# A minibinder against a Chloroflexota peroxiredoxin

The surface covered by this 80-residue minibinder consisted of a short helix and the neighbouring aromatic-rich loops of a peroxiredoxin from Chloroflexota. All structures and outcomes here were computed, and no affinity measurement backs any statement about binding.

Target sequence: MEIGSPAFDFEIPDQHGHIHKLSDYAGKANVLLSFHVYSFTGGCTNQMIGFRAAYPEFKELNTKVLGISCDAQPTQAAYSTSLGNLPYPVLSDFHPKGQVSKEYDIYNEERGASNRGIFIMDINGIIQYIEIYPRAEDISIDHLLQVIKNLS

Starting binder: QDYVLEDPTARVEDDDTLVLTDENGNEYRFAKSDIERGEDIPEIPGYEGKPAFSTNNYDVYQYFDEDEDRYVMLIRERDQ

This is the structural model for those sequences.
């Protein structure tokens, strides 16, 4: 998976059981995929809340925020509910486990989960940003917003 | 003492309690302040990975049942 390549398509449920197909956003919006390691962890919670706080700014930039991890759909429902109902979809890469994460070359086989990472696709579905983060605090929302502003 | 929840749903009561409801309407309550990922809790046969979350008294595991086309959570009590 490289910058300048078309993003691999997927079709998986969010925390509400609604199916999201990535290619449905092509021609309509930029997409930010936010991979977190495990739902219900402190670092991942800070990541999710950071995107919640900035969600209106991503919306203003015509950018769809999609959370994703290798947790089952009911786990994503419980997690989002416990955080006060997140305003963006949290996708379940669970059946089969890690299928999407493997296609994005972010799956950690020893952990059985994805590494933490951000992918940004432009309105044409082309990957324009890839970053793997050792810690959630390494994610700069302001930097991501600047990346998206430079796409247009 | 295991409780098997097929296609469970979730809600929050009183801003502090996570409630999981099974398909028969049985409710299982967890104080949000007690919830953490069970990273030190081992995997068990038939379920995918370590617990989705744990409390002091329970570990909650998950898998997808392909034969029934549904998600399953197992709430396992630790005091055994």
């Amino acid at each position: 998976m490289e910058i300048g390549s078309p993003a691999f398509d997927f079709e998986i449920p969010d925390q509400h059981g609604h199916i999201h197909k990535l290619s449905d956003y092509a021609g309509k919006a930029n997409v930010l995929l936010s991979f977190h390691v495990y739902s219900f962890t402190g670092g991942c919670t800070n990541q999710m809340i950071g995107f919640r706080a900035a969600y209106p700014e991503f919306k203003e930039l015509n950018t769809k925020v999609l959370g994703i991890s290798c947790d089952a759909q009911p786990t994503q429902a419980a997690y989002s509910t416990s955080l006060g109902n997140l305003p963006y979809p949290v996708l379940s890469d669970f059946h089969p486990k890690g299928q999407v994460s493997k296609e994005y070359d972010i799956y950690n086989e020893e952990r059985g989960a994805s590494n933490r990472g951000i992918f940004i696709m432009d309105i044409n579905g082309i990957i324009q940003y890839i970053e793997i983060y050792p810690r959630a605090e390494d994610i700069s929302i302001d930097h991501l917003l600047q990346v998206i502003k430079n796409l247009s | 003492q295991d409780y098997v929840l097929e296609d469970p749903t979730a809600r929050v009561e009183d801003d502090d309690t996570l409630v999981l409801t099974d398909e028969n309407g049985n409710e299982y309550r967890f104080a949000k302040s007690d919830i953490e990922r069970g990273e030190d809790i081992p995997e068990i046969p038939g379920y995918e990975g370590k617990p989705a979350f744990s409390t002091n008294n329970y570990d909650v595991y998950q898998y997808f049942d392909e034969d029934e086309d549904r998600y399953v959570m197992l709430i396992r009590e630790r005091d055994q």

The target's helix offered Gln73, Pro74, Thr75, Ala78, Thr81 and Ser82, with Asp71 and Ala72 just before it. One nearby loop carried Tyr38, Phe40 and Thr41, and another Phe94 and His95. The binder met them with its strands and connecting loops. Each mutant was built on, and compared with, the best design so far, called the template.

## Against the target's helix

The A52K mutant ranked far lower than the starting design. Ala52, on the binder's fifth strand, had packed against the target's Thr75, and with lysine there the model found no convincing way to dock the binder. A long, charged side chain probably had too little room.

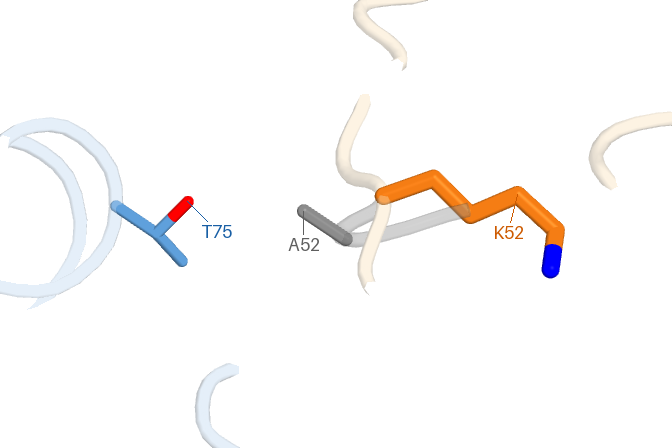
A52K beside the target's Thr75, with the old side chain in gray, the new one in orange and target residues in blue. Only one of the repeated predictions is pictured each time, with dashes for its possible hydrogen bonds; the text goes by what most predictions agree on, which may be fewer bonds.

A52L was also far inferior by the score. Leucine is uncharged, yet replacing the methyl group that touched Thr75 again left the complex without a reliable pose. Size therefore seemed a better explanation than charge, and Ala52 stayed.

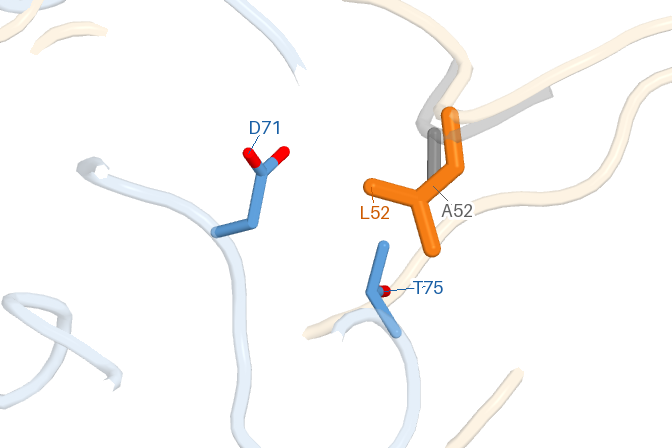
A52L, laid onto the earlier design's pose, near the target's Asp71 and Thr75.

With M73L, predicted affinity rose, and this mutant became the template. Met73, on the binder's seventh strand, had touched the target's Pro74 and Thr75, whereas leucine touched only Pro74. The binder's Gln62 also gained a hydrogen bond to the target's Asp71, although that bond came and went in later models. The shorter, less flexible leucine may have covered the proline while leaving room for the polar contacts nearby.

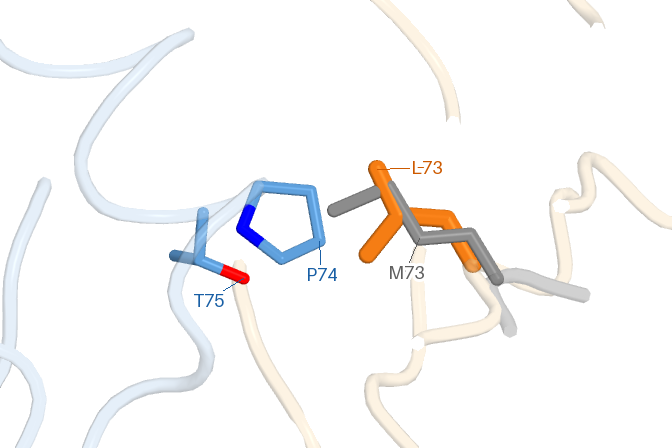
M73L with the target's Pro74 and Thr75.

L18M, on the binder's third strand, was predicted to diminish binding and was dropped. Both leucine and methionine packed against the target's Ala78, so the contacts did not explain the difference. Methionine's extra flexibility may have been a cost without a return.

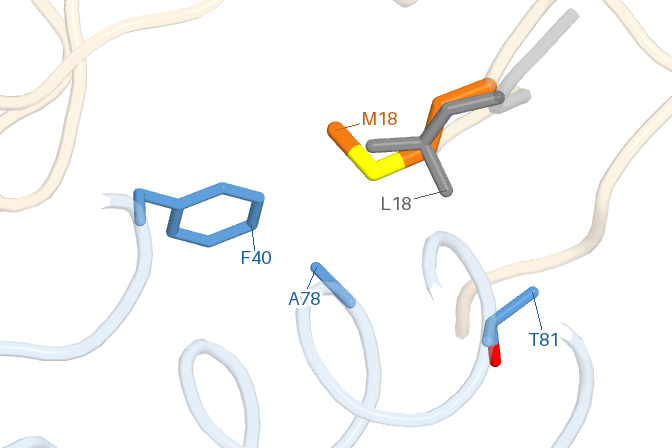
L18M among the target's Phe40, Ala78 and Thr81.

## Around Phe94 and behind the binding face

Y63R ranked higher and was carried forward alongside M73L. This position on the binder's sixth strand only grazed the target's Phe94, whether as tyrosine or arginine. No new contact accounted for the gain, which may have arisen within the binder itself.

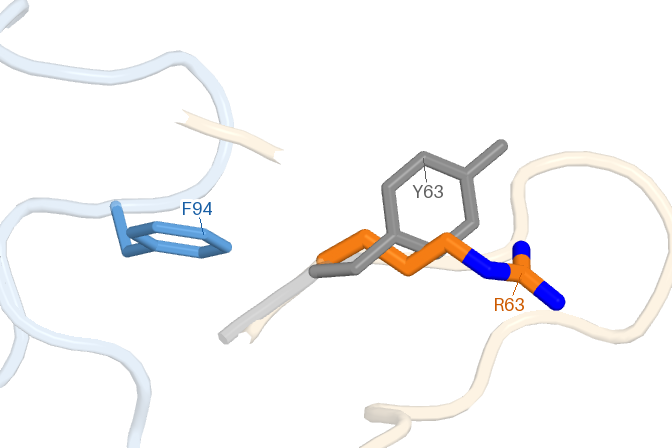
Y63R near the target's Phe94.

The I41P mutant was less likely to bind, by the model, and was set aside. Neither residue at this binder loop position held a lasting contact with the target, but the binder's Arg37 lost a hydrogen bond to the backbone of the target's Ser39. Proline restricts the main chain and may have disturbed the loop that presented the arginine.

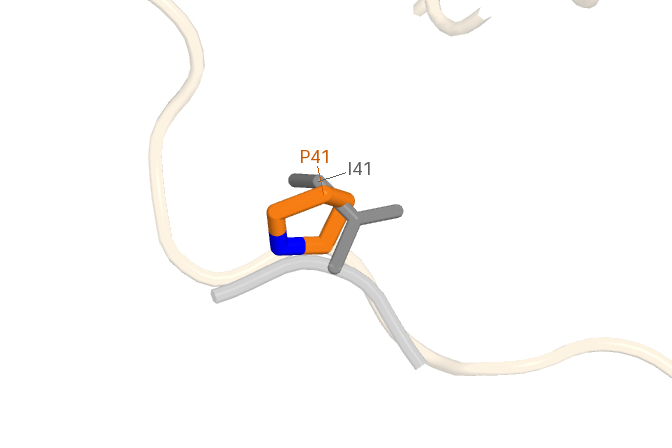
I41P, with no target residue close enough to be drawn.

F64Y left the ranking essentially unchanged, so the template kept phenylalanine. On the binder's sixth strand, Phe64 had packed against the target's Phe94 and His95, while tyrosine retained only His95. Either ring seemed acceptable, and the added hydroxyl found no hydrogen-bonding partner on the target.

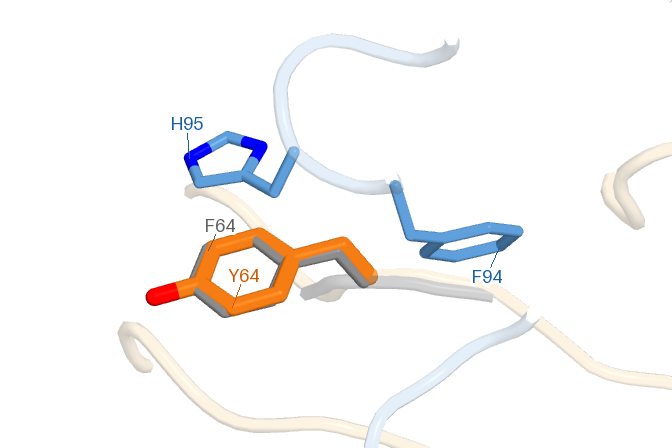
F64Y with the target's Phe94 and His95.

Predicted affinity fell steeply with L74D, which was discarded. Position 74, on the binder's seventh strand, had no stable contact with the target before or after, yet the whole binder shifted. Its Ala10 moved from the target's Ala77 and Ala78 to Pro74, and its Val12 left Thr81, which Ile35 now touched. Leucine probably supported the binder's own fold, a job poorly suited to a charged residue that also disfavors strands.

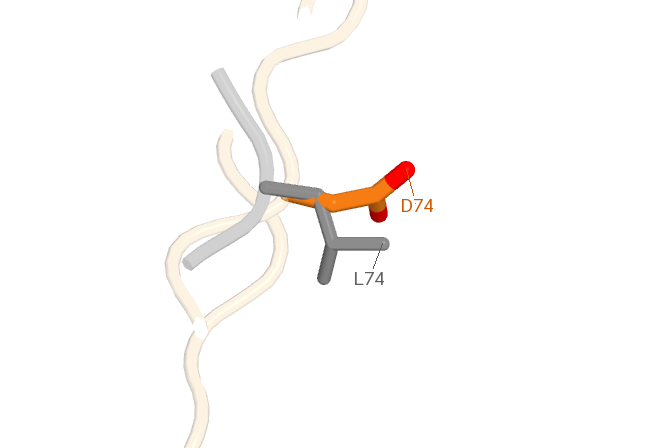
L74D, with no target residue near enough to appear.

## Asp71 and the aromatic loops

The triple mutant R37G/Q62E/F64Y was far inferior to the template by the score and was not kept. From a binder loop, Arg37 had formed a salt bridge with the target's Asp71, packed against Tyr38 and Thr41, and hydrogen-bonded to the backbone at Ser39 and Phe40. Glycine merely brushed Phe40. Glu62, on the sixth strand, preserved the glutamine's hydrogen bonds to Ala72 and Thr75 but brought a negative charge close to Asp71, while Tyr64 kept the aromatic packing.

Since F64Y alone had been neutral, the likelier cause was the lost arginine, the added acid, or both. Their separate effects could not be told apart.

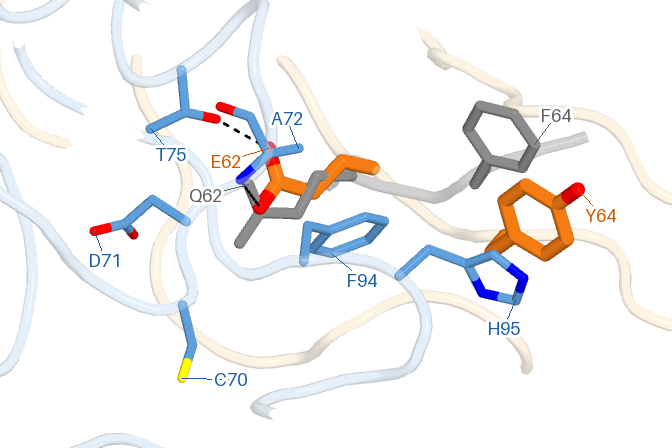
Q62E/F64Y with the target's Asp71, Ala72, Thr75, Phe94 and His95.

E48F ranked lower, and the template stood. Glu48, in a binder loop, had lain against the target's Phe94 and Lys97, and phenylalanine kept only Phe94. Pairing aromatic rings apparently did not make up for removing an acid from beside the lysine.

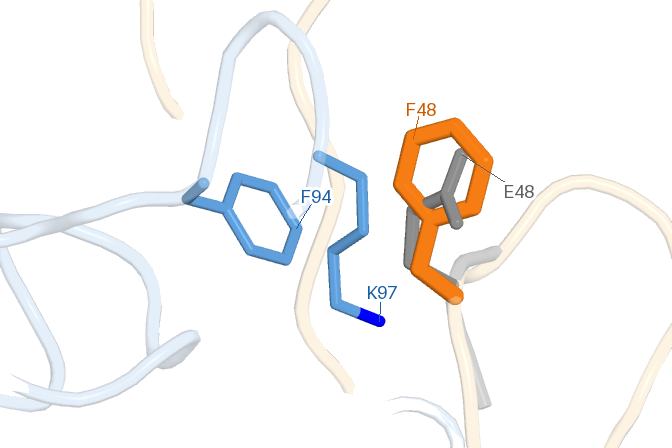
E48F with the target's Phe94 and Lys97.

E36Q made no appreciable difference to predicted binding and was not adopted. Glutamate and glutamine both only skimmed the target's Phe40 from this binder loop, suggesting that the charge there mattered little.

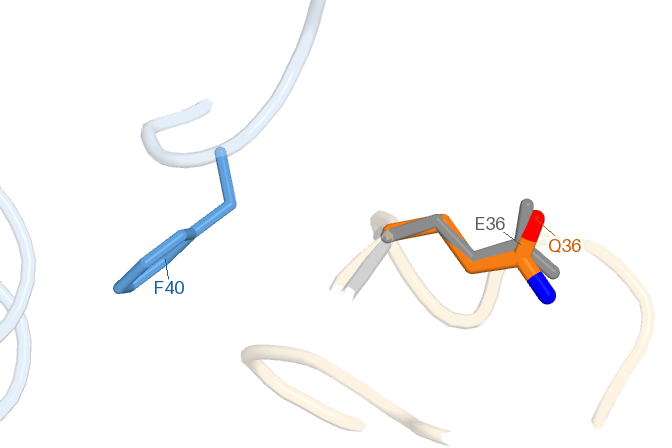
E36Q near the target's Phe40.

## Thr75 and its neighbours

E48A/A52I/F53Q was predicted to diminish binding severely and went no further. No dependable pose emerged. Together the changes removed the acid near the target's Lys97, enlarged the residue facing Thr75, and replaced the fifth-strand Phe53, which had packed against the target's Phe40, with a polar side chain. Crowding at position 52 would fit the earlier mutants, but any of these changes could have contributed.

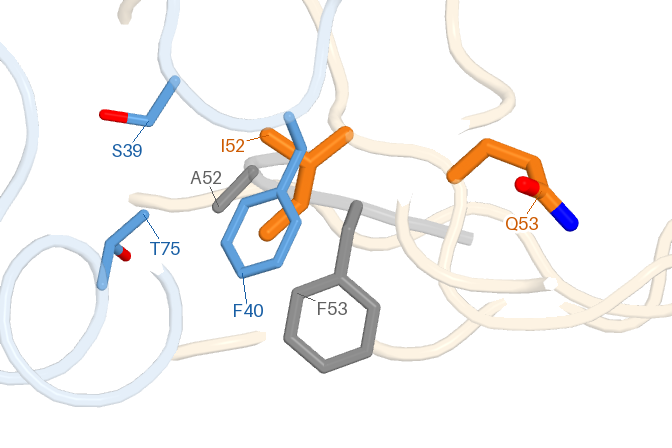
A52I/F53Q with the target's Ser39, Phe40 and Thr75.

R11M/L18G/A52T likewise ranked far below the template, which was retained. Again the model could not place the binder with confidence. Arg11, on the binder's second strand, had scarcely reached the target's Thr81, but L18G removed the side chain covering Ala78, and A52T put a branched residue against Thr75. Because the changes came together, this did not establish whether threonine alone was too large.

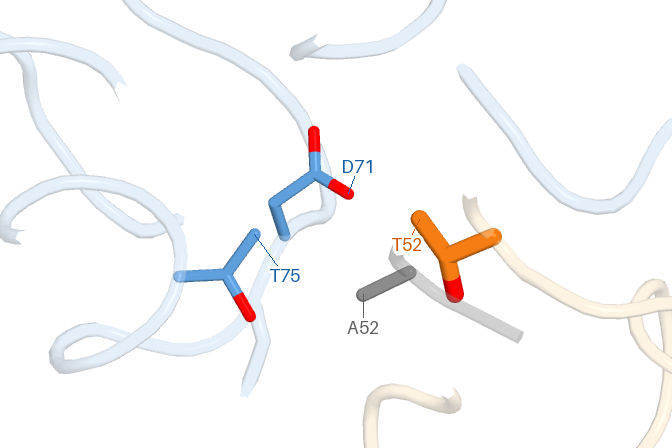
A52T, laid onto the earlier design's pose, near the target's Asp71 and Thr75.

Q62M caused a large fall in predicted affinity and was rejected. The binder's Gln62 had hydrogen-bonded to the target's Thr75 and the backbone of Ala72 while packing against Ala72 and Phe94. Methionine kept that packing and reached Pro74, but made neither hydrogen bond. The binder slid, with its Pro8 leaving Pro74, its Ala10 leaving Ala77 and Ala78, and its Asp15 meeting the target's Asn85. The glutamine's amide probably helped fix the binder's position.

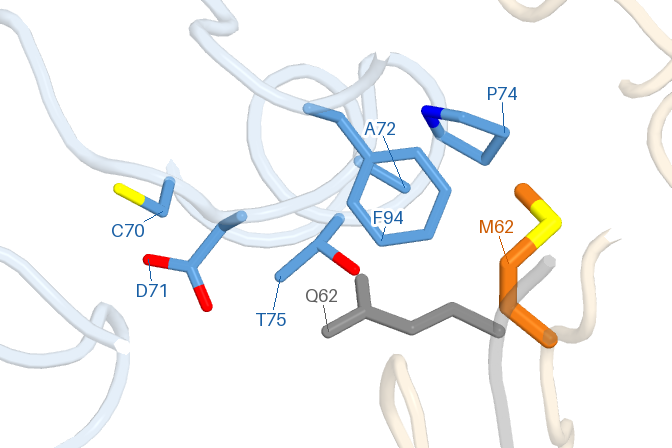
Q62M among the target's Asp71, Ala72, Pro74, Thr75 and Phe94.

The Q62S mutant, too, was much less likely to bind, by the model, so glutamine remained. Serine made no persistent contact with the target, and the binder's Arg37 lost its hydrogen bond to the Ser39 backbone. Although polar, serine was presumably too short. Taken with methionine and glutamate, it suggested that this site needed reach, hydrogen bonding and no negative charge.

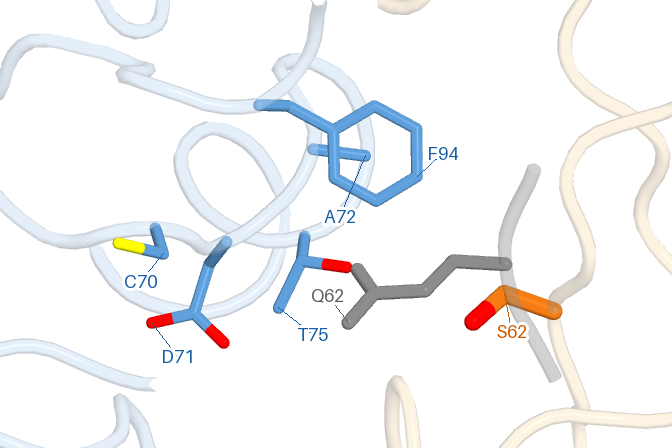
Q62S with the target's Asp71, Ala72, Thr75 and Phe94.

## From the start of the helix to the rim

Y71L ranked far lower and was not carried forward. Tyr71, on the binder's seventh strand, had spread across the target's Ala72, Gln73, Pro74 and Phe94. Leucine lost Gln73, and the pose shifted, again pulling the binder's Pro8 off Pro74 and its Ala10 off Ala77 and Ala78. The broad, flat ring seemed to brace the binder in a way that a smaller aliphatic side chain could not.

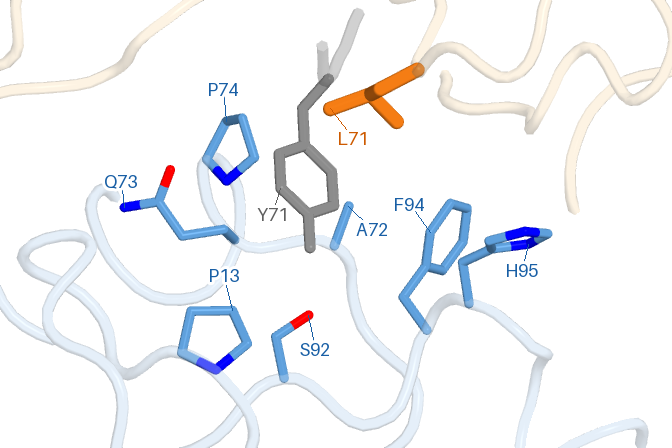
Y71L with the target's Ala72, Gln73, Pro74 and Phe94.

G38D/E39Q/E48D, all in binder loops, was predicted to boost binding and became the template. Asp48 kept the packing against the target's Phe94 and Lys97 and added a salt bridge to Lys97. Gln39 packed against the target's Tyr38, which glutamate had only grazed, while position 38 remained out of steady contact. The binder's Arg37 gave up its backbone hydrogen bond with Phe40. The new salt bridge and the tyrosine contact were both plausible contributors, but none of these changes was tested alone.

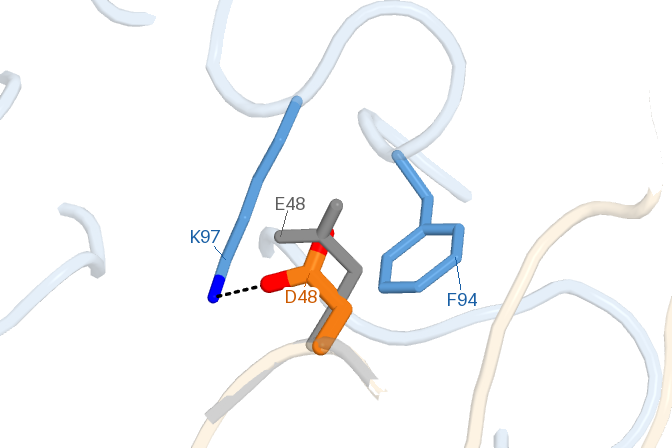
E48D with the target's Phe94 and Lys97.

F53L/Q62L/Y71Q was far inferior to this new template by the score and was discarded. The model gave no credible pose. The mutant lacked the ring against the target's Phe40, the amide bonded to Asp71, Ala72 and Thr75, and the tyrosine over the start of the helix. The result agreed with the single changes at positions 62 and 71, without isolating any one cause.

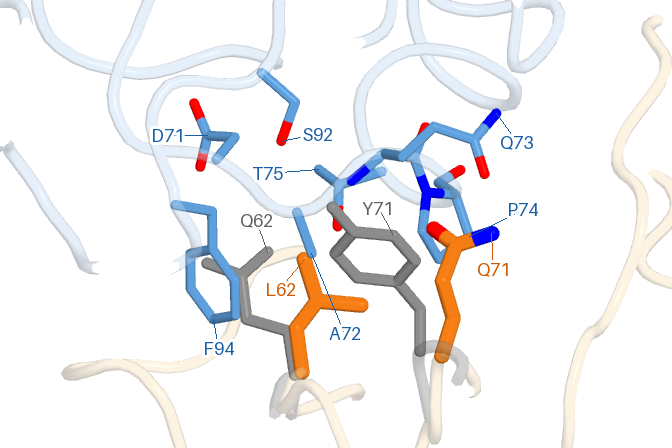
Q62L/Y71Q, laid onto the earlier design's pose, with the target's Asp71, Ala72, Gln73, Pro74, Thr75 and Phe94.

## The resulting interface

The best design overall carried G38D/E39Q/E48D/Y63R/M73L. It ranked far higher than the start, and its interface was predicted with confidence.

Final binder: QDYVLEDPTARVEDDDTLVLTDENGNEYRFAKSDIERDQDIPEIPGYDGKPAFSTNNYDVYQRFDEDEDRYVLLIRERDQ

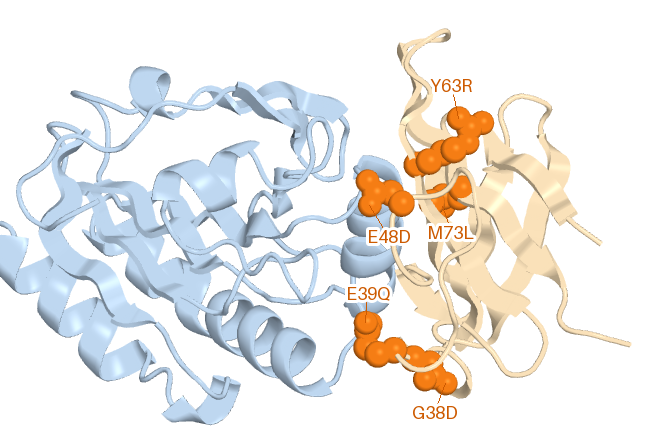
The whole final complex, with the target in pale blue, the binder in pale orange and the side chains that differ from the start as orange spheres.

At the centre of this interface, the predictions favored a long, neutral hydrogen-bonding side chain, Gln62, facing the target's Asp71, Ala72 and Thr75. They also favored a tiny Ala52 against Thr75 and a broad aromatic Tyr71 across the start of the helix. Leucine was preferred to methionine both at binder position 73, on the target's Pro74, and at 18, on Ala78. Either phenylalanine or tyrosine served at 64, beside His95.

The favored designs kept Arg37 paired with the target's Asp71 and Phe53 against Phe40, although both were changed only in combinations. The best also had Asp48 by Lys97, Gln39 on Tyr38, and Arg63, whose benefit the contacts left unexplained. The predictions argued against bulk at binder position 52, against a short, nonpolar or probably acidic residue at 62, and against trading the acid at 48 for an aromatic ring. Even away from the target, they disfavored proline at 41 and aspartate in place of Leu74.